Shaping a minibinder against a fungal BTB/POZ domain protein

Our target is a BTB/POZ domain protein from Metarhizium acridum, possibly one domain of a longer chain: MVHAPCEARLQISEARRSGQFSDLTFVCGGQQIPAHRIIVCPQSPVIHAACIGPYREQETGIYEIKDVSFDIVRQMVEYLYTGQYEVPSPQEPDDEEKRDAISPLVFHARMFDIADTYLIKGLQSLSMANFKESVRRDLDNLVESVRERTVRHLDSSAEEVFDEITDQIPNFTKDILSSVLHEPILGRCSHCGYDKLVPVVPLQCRCKACGKGGASSL

Our starting point is a minibinder of 64 residues: SREWLYELIKEVLKDYFPEKIQKLILEEINDDSLTDEEVVKKVKGLMAFVIEFGEEAFIKFINN

The two are predicted to dock like this:
Amino acid sequence: MVHAPCEARLQISEARRSGQFSDLTFVCGGQQIPAHRIIVCPQSPVIHAACIGPYREQETGIYEIKDVSFDIVRQMVEYLYTGQYEVPSPQEPDDEEKRDAISPLVFHARMFDIADTYLIKGLQSLSMANFKESVRRDLDNLVESVRERTVRHLDSSAEEVFDEITDQIPNFTKDILSSVLHEPILGRCSHCGYDKLVPVVPLQCRCKACGKGGASSL
Amino acid sequence: SREWLYELIKEVLKDYFPEKIQKLILEEINDDSLTDEEVVKKVKGLMAFVIEFGEEAFIKFINN
Repeated sequence: MVHAPCEARLQISEARRSGQFSDLTFVCGGQQIPAHRIIVCPQSPVIHAACIGPYREQETGIYEIKDVSFDIVRQMVEYLYTGQYEVPSPQEPDDEEKRDAISPLVFHARMFDIADTYLIKGLQSLSMANFKESVRRDLDNLVESVRERTVRHLDSSAEEVFDEITDQIPNFTKDILSSVLHEPILGRCSHCGYDKLVPVVPLQCRCKACGKGGASSL
Repeated sequence: SREWLYELIKEVLKDYFPEKIQKLILEEINDDSLTDEEVVKKVKGLMAFVIEFGEEAFIKFINN
């Protein structure tokens, strides 16, 4: 069970968004996130040392983060204030330049990396737990897909895993092909009962572009 | 270096497989030419392989 933010942390989170009383600014890729040293520094010995040392960060209140995407930095800051983070939606990015969404697995791994860099122990633990859950979910889906797939239609995620396995094991590919050739094609027959799958003989190809029958395979 | 990703993957593998299988999977993904996305895809594929086809089949796979 993850920790829910307390009411005081939620109110401070709203002050962060407005910029009230901010004494620290993260800069990442030309974008800025105002923050508060009293929230950030106790959670990161690395950022703490930069803020209280006789260096530029103490004077300016600016902490530059290089070679990390803005989405990762934004979620690190969200964690610092609320104790949680979320993977941005991969289907509808806010910026057209980020059309290639990072998978949830890699996002959690990147969150672990930034937490390790700045020694944010709570974020290390949370991102590890999120990574483990994401792996478990993907494995459950992949194993289920292998058991229930039909010859014609692998989902893209299972297809990518299958392709990698088959590229690396020539004899495995041969064994899989043999298994596929012995498996019957399943379909629905109104005479046998529409509610159950029965072995069928394919007579015509269905067009993938429009979904209609009558396509030639040759 | 990618040591942070391998540490994370090692912790995941401990939940699923005995140490012998963990080491074999970690050796297979130890390739600096792969992107982070390619590493996680490969680890998922290897894990799914062991789960579905068993450890003996996996060991034969990596020894070829």

The site is mostly helical. On the target, hydrophobic residues such as L105, V106, A109, F112, M128, F131, V135, L139 and L142 lie among charged ones, including R110, D113, K132, D138 and R147, with S103 in a loop. The binder meets this surface with its first and third helices.

All structures and outcomes here come from computation, and none from experiment. Each candidate is built on the best design so far, the reference, and compared with it. The residues being changed always belong to the binder.

We begin with D15E/E37D. In the first helix, D15 forms a salt bridge with the target's K132. In the third, E37 hydrogen-bonds to the target's S103, including its backbone, and rests against V106. This candidate ranks worse, and the model cannot place it reliably. Both charges are preserved, so side-chain length may matter, though we cannot yet say where.

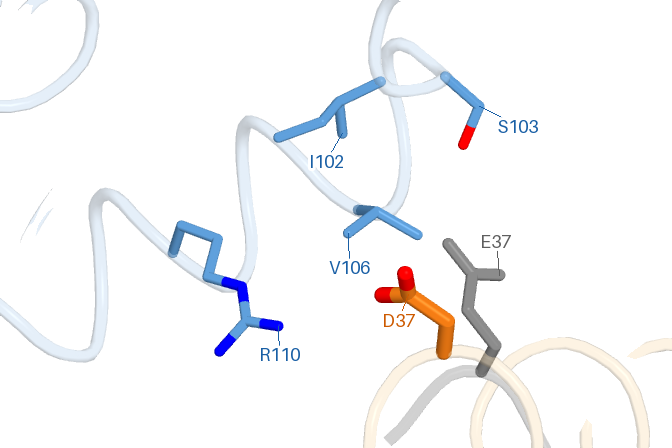
E37D near the target's I102, S103, V106 and R110, with the old side chain gray, the new one orange and target residues blue. These views use one predicted model apiece and draw its polar contacts as dashes; the description keeps to bonds found in a majority of the models.

Next comes W4M, in the first helix, where the tryptophan lies against the target's A109, R110 and D113. Predicted affinity rises sharply, and this becomes the reference. Methionine touches F112, D113 and D116, and the binder settles into a new position. The backbone of its S1 now hydrogen-bonds to the target's D113, its I9 reaches F131, and its D36 meets V106. A slim, flexible side chain probably lets the helix seat itself in a way the rigid ring did not allow.

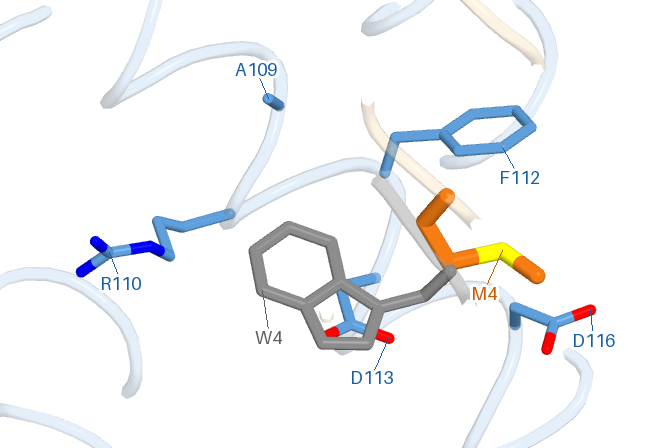
W4M with the target's A109, R110, F112, D113 and D116.

Now take E37D alone. In this reference the glutamate touches the target's I102, S103 and V106 and hydrogen-bonds to S103. The candidate ranks worse. Aspartate keeps the hydrogen bonds but gives up the packing, which suggests that glutamate's extra carbon is useful in itself.

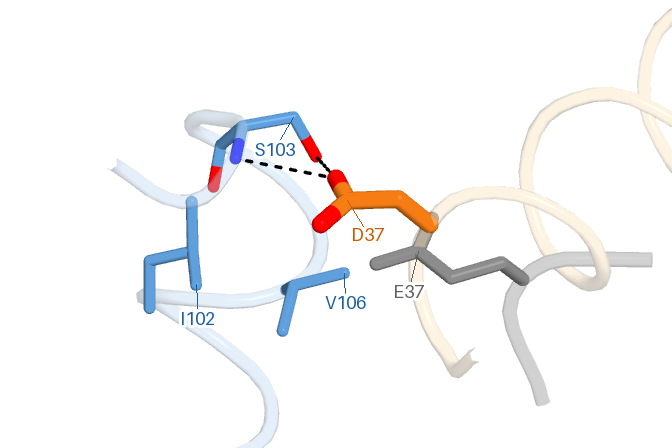
E37D with the target's I102, S103 and V106.

E7K/L8A alters neighbors in the first helix. E7 touches the target's F112, while L8 sits among A109, F112, M128 and F131. Predicted affinity falls steeply, and no dependable binding arrangement emerges. Alanine would leave much of that hydrophobic pocket empty, but the charge reversal beside it could also contribute.

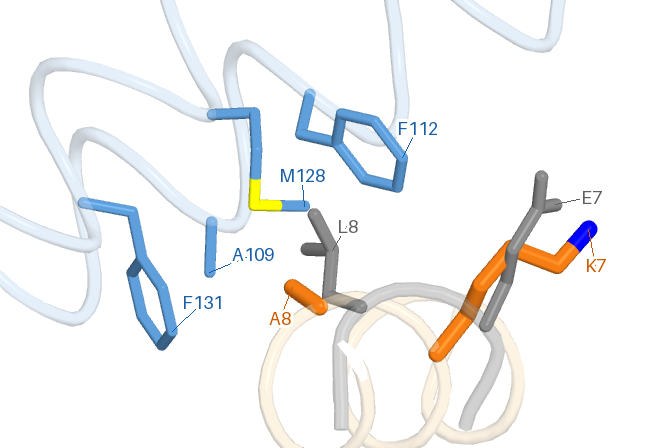
L8A and E7K with the target's A109, F112, M128 and F131.

With D15Q/N64Q, we change the aspartate paired with the target's K132, along with the final residue, which has no lasting contact with the target. The pair ranks worse. Q15 still touches K132 but forms no salt bridge, and Q64 remains unengaged. The lost charge pairing is the likelier cause, although neither change is tested alone.

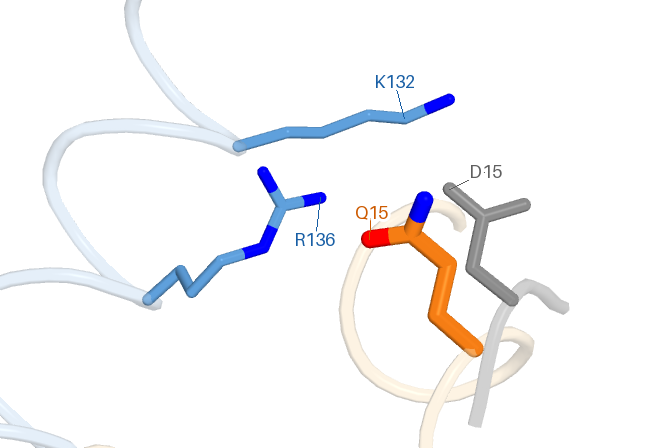
D15Q with the target's K132 and R136.

F49Y adds a hydroxyl to a ring in the third helix that lies against the target's F172 and I176. It ranks better and is carried forward alongside M4. Yet the tyrosine holds no consistent contact with the target in this model, so the contacts do not explain the gain.

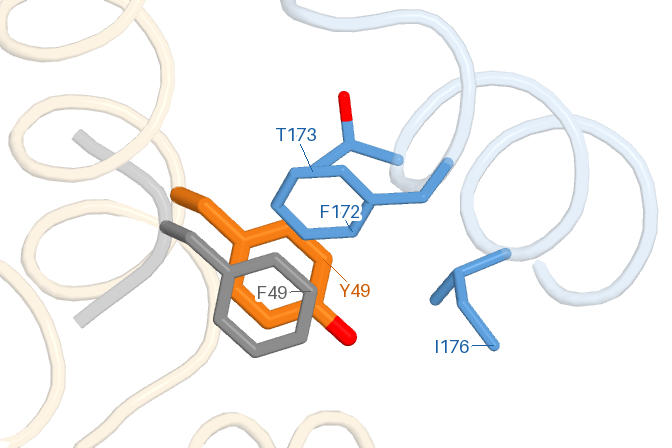
F49Y with the target's F172, T173 and I176.

Consider L8Y/E52K. L8 occupies the pocket lined by the target's F112, M128 and F131, and E52, in the third helix, forms a salt bridge with the target's R147. Here the ranking is far worse, with the binder's placement uncertain. Tyrosine may crowd the pocket, and lysine would bring a positive charge toward an arginine. Either could be responsible.

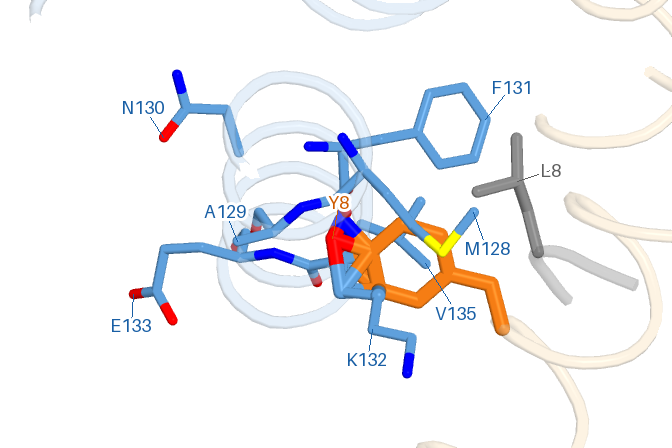
L8Y with nearby target residues, including M128, F131, K132 and V135.

L8F/Y16I puts a different ring at that pocket and replaces the tyrosine that touches the target's L139. Predicted affinity again falls a long way, and the model finds no convincing complex. Phenylalanine is hydrophobic, so if position 8 is the cause, size or shape is the likely problem. We cannot separate that from the loss of Y16.

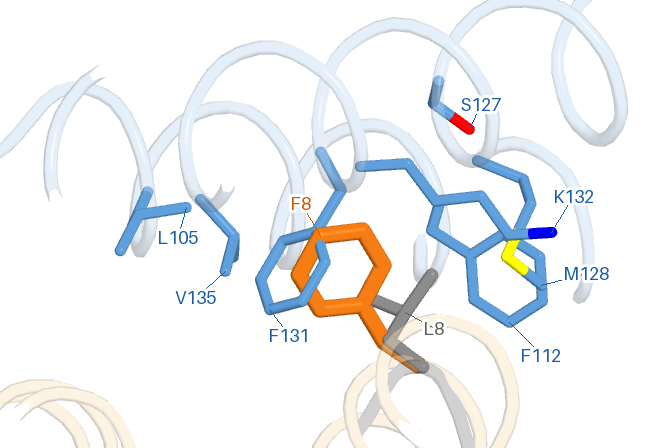
L8F near the target's F112, M128, F131 and V135, with the variant laid onto the earlier design's pose.

In E37I/F53S, we replace the glutamate that hydrogen-bonds to the target's S103 and touches V106, plus a third-helix phenylalanine with no regular partner on the target. This ranks far worse. Isoleucine keeps contact with V106, but its side chain cannot hydrogen-bond, and the links to S103 disappear. S53 finds no partner either. Together with E37D, this suggests that position 37 needs both reach and a polar tip, although F53S may share the blame.

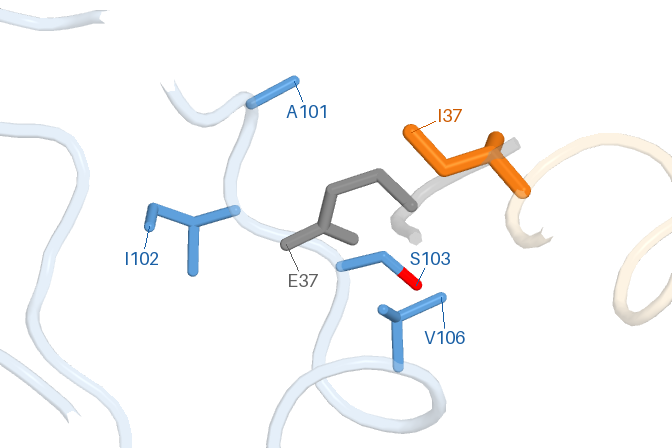
E37I with the target's A101, I102, S103 and V106.

E52D shortens the acid that lies against the target's R147 and pairs with its charge. Predicted affinity falls. Aspartate retains the salt bridge, but its packing moves from R147 to V146. The longer glutamate may simply meet the arginine with better geometry.

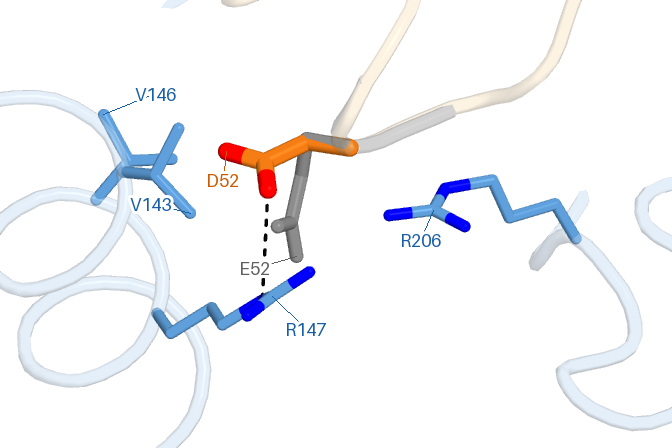
E52D near the target's V143, V146 and R147, with the old binder laid onto the new pose.

We return to the leucine among the target's A109, F112, M128 and F131 with a single change, L8E. It ranks far worse and yields no trustworthy placement. This time the result belongs to position 8 alone. Burying a charge among hydrophobic side chains means stripping away its water with nothing to compensate, which is the probable cost.

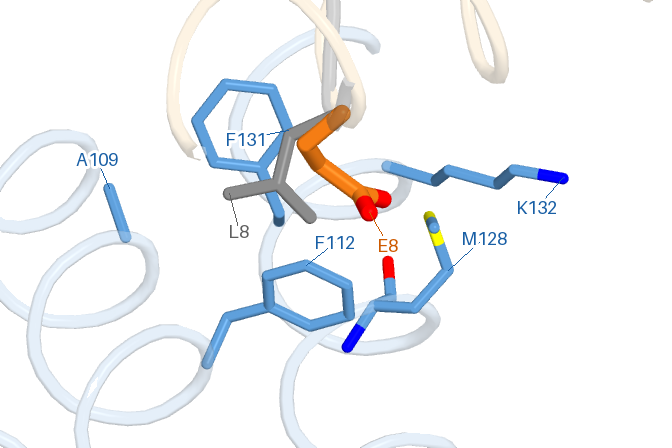
L8E near the target's A109, F112, M128 and F131, with the variant laid onto the earlier design's pose.

K41E/K44L changes two lysines in the third helix. K41 touches the target's Q168, while K44 lies against L105 and D138 and forms a salt bridge with the latter. Predicted affinity rises, and both changes join the reference. E41 only grazes P170 and N171. L44 gives up the salt bridge, keeps touching L105 and D138, and adds L139. The binder's F53 also reaches the target's V180. Hydrophobic packing at position 44 may be worth more than the charge pair, though this candidate alone cannot divide the credit.

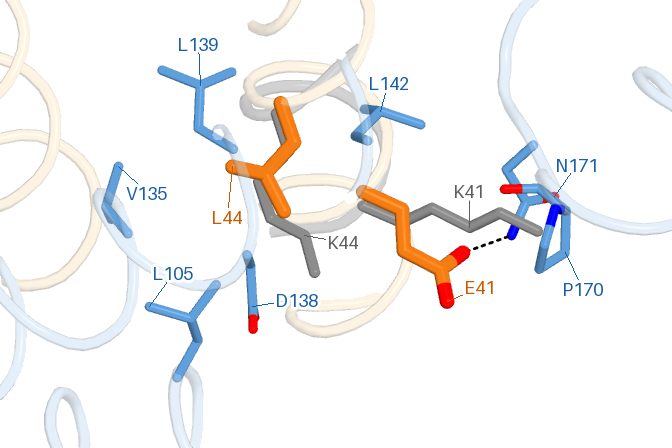
K44L and K41E with the target's L105, D138, L139, P170 and N171.

F53Y modifies the ring that now rests on the target's V180. The ranking is essentially unchanged, so we keep the phenylalanine. Tyrosine makes the same contact, and its hydroxyl appears to add little.

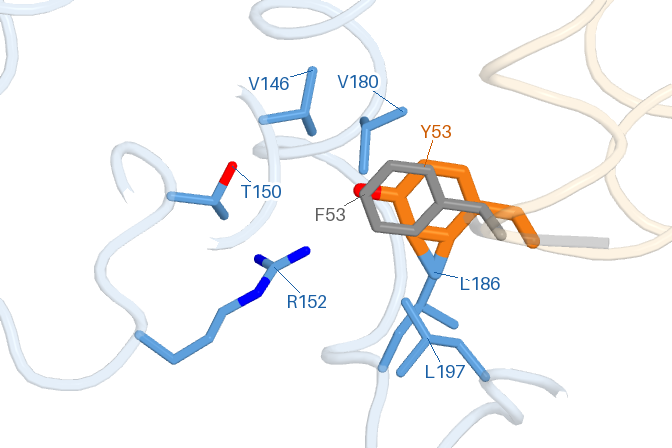
F53Y with nearby target residues, including V146, T150, V180 and L186.

Then we have L8V/F61N, which shrinks the pocket leucine and replaces a fourth-helix phenylalanine lying against the target's D175 and I176. Predicted affinity stays about level, and the reference stands. Valine still touches F112, M128 and F131 but misses A109, and N61 just brushes N171. The binder moves, separating its L5 from the target's F131, Y49 from I176, and F53 from V180. At least in this combination, the pocket seems to accept a somewhat smaller branched hydrophobic residue.

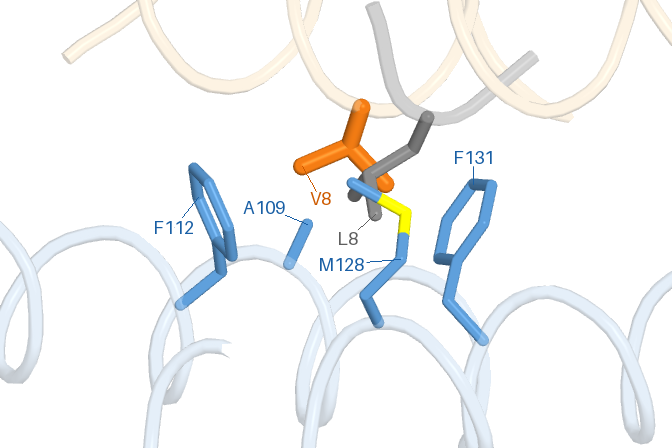
L8V with the target's A109, F112, M128 and F131.

L44F/F61Q enlarges the leucine beside the target's L105, D138 and L139, and again replaces the ring on D175 and I176. The result is a far worse ranking. F44 keeps L105 and D138 but trades L139 for V135, while Q61 only skims D175. Farther away, the binder's I9 loses the target's F131, and E37 loses its packing against S103. Since the previous candidate tolerates a polar residue at 61, the likelier explanation is that the bulky F44 disturbs the fit.

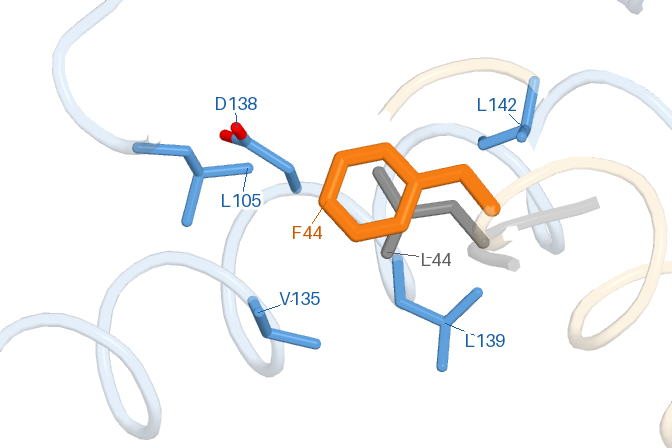
L44F with the target's L105, V135, D138, L139 and L142.

E41K restores the original lysine in place of the glutamate that grazes the target's P170 and N171. It ranks about the same, so E41 stays. Lysine makes only faint contact with Q168, and the binder's Y49 and F53 lose the target's I176 and V180. Because either charge serves at 41, we can now attribute the earlier joint gain mainly to K44L.

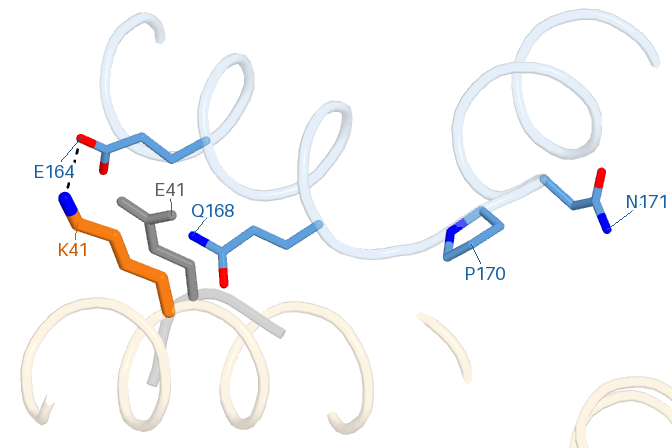
E41K with the target's E164, Q168, P170 and N171.

A48L enlarges a small third-helix residue facing the target's L142. There is no appreciable difference in predicted affinity, and alanine is retained. Leucine touches both L142 and V143, but the binder's L44 loses the target's L139. The gain and the loss may offset each other.

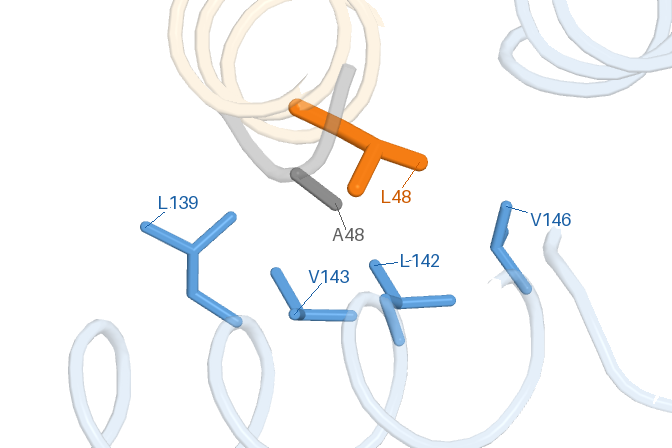
A48L with the target's L139, L142, V143 and V146.

F61H puts a smaller, more polar ring in place of the one against the target's D175 and I176. This ranks on a par with the reference and is not adopted. Histidine has no persistent target contact, and the binder repositions so that its Y49 and F53 leave the target's I176 and V180 for F172. This edge of the interface seems able to rearrange at little cost.

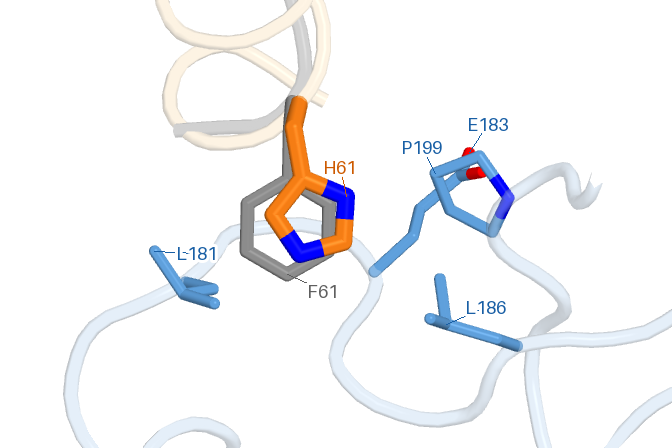
F61H near the target's L181, E183, L186 and P199, with the old binder laid onto the new pose.

The best design overall therefore carries W4M/K41E/K44L/F49Y. It ranks far better than the start, and its interface is predicted with confidence: SREMLYELIKEVLKDYFPEKIQKLILEEINDDSLTDEEVVEKVLGLMAYVIEFGEEAFIKFINN

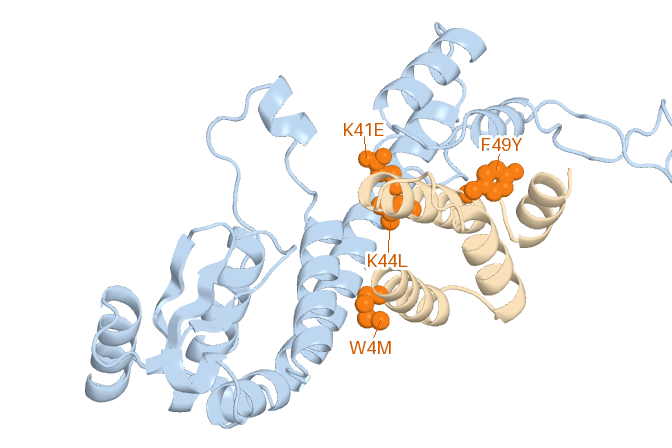
The whole final complex, with the target pale blue, the binder pale orange and side chains that differ from the start as orange spheres.

So what does this target want? The predictions favor a hydrophobic core carried by the binder's first and third helices, with closely fitted side chains. Position 4 does much better with methionine than tryptophan. Position 8 suits leucine, or possibly valine, against the target's F112, M128 and F131, and position 44 suits leucine against L105 and L139. The binder's V12, Y16, V40, M47 and I51 extend that core in the model, though none is tested alone.

Around the core, the predictions favor glutamate at 37 for the target's S103, glutamate at 52 for R147 and, less certainly, aspartate at 15 for K132. Tyrosine is preferred to phenylalanine at 49, for reasons that remain unclear, while 41, 48, 53 and 61 tolerate some variation. They argue against a negative charge at 8 and against shortening either glutamate at 37 or 52. On the evidence of paired changes only, they also discourage alanine at 8, aromatic rings at 8 or 44, a hydrophobic residue at 37 and a positive charge at 52.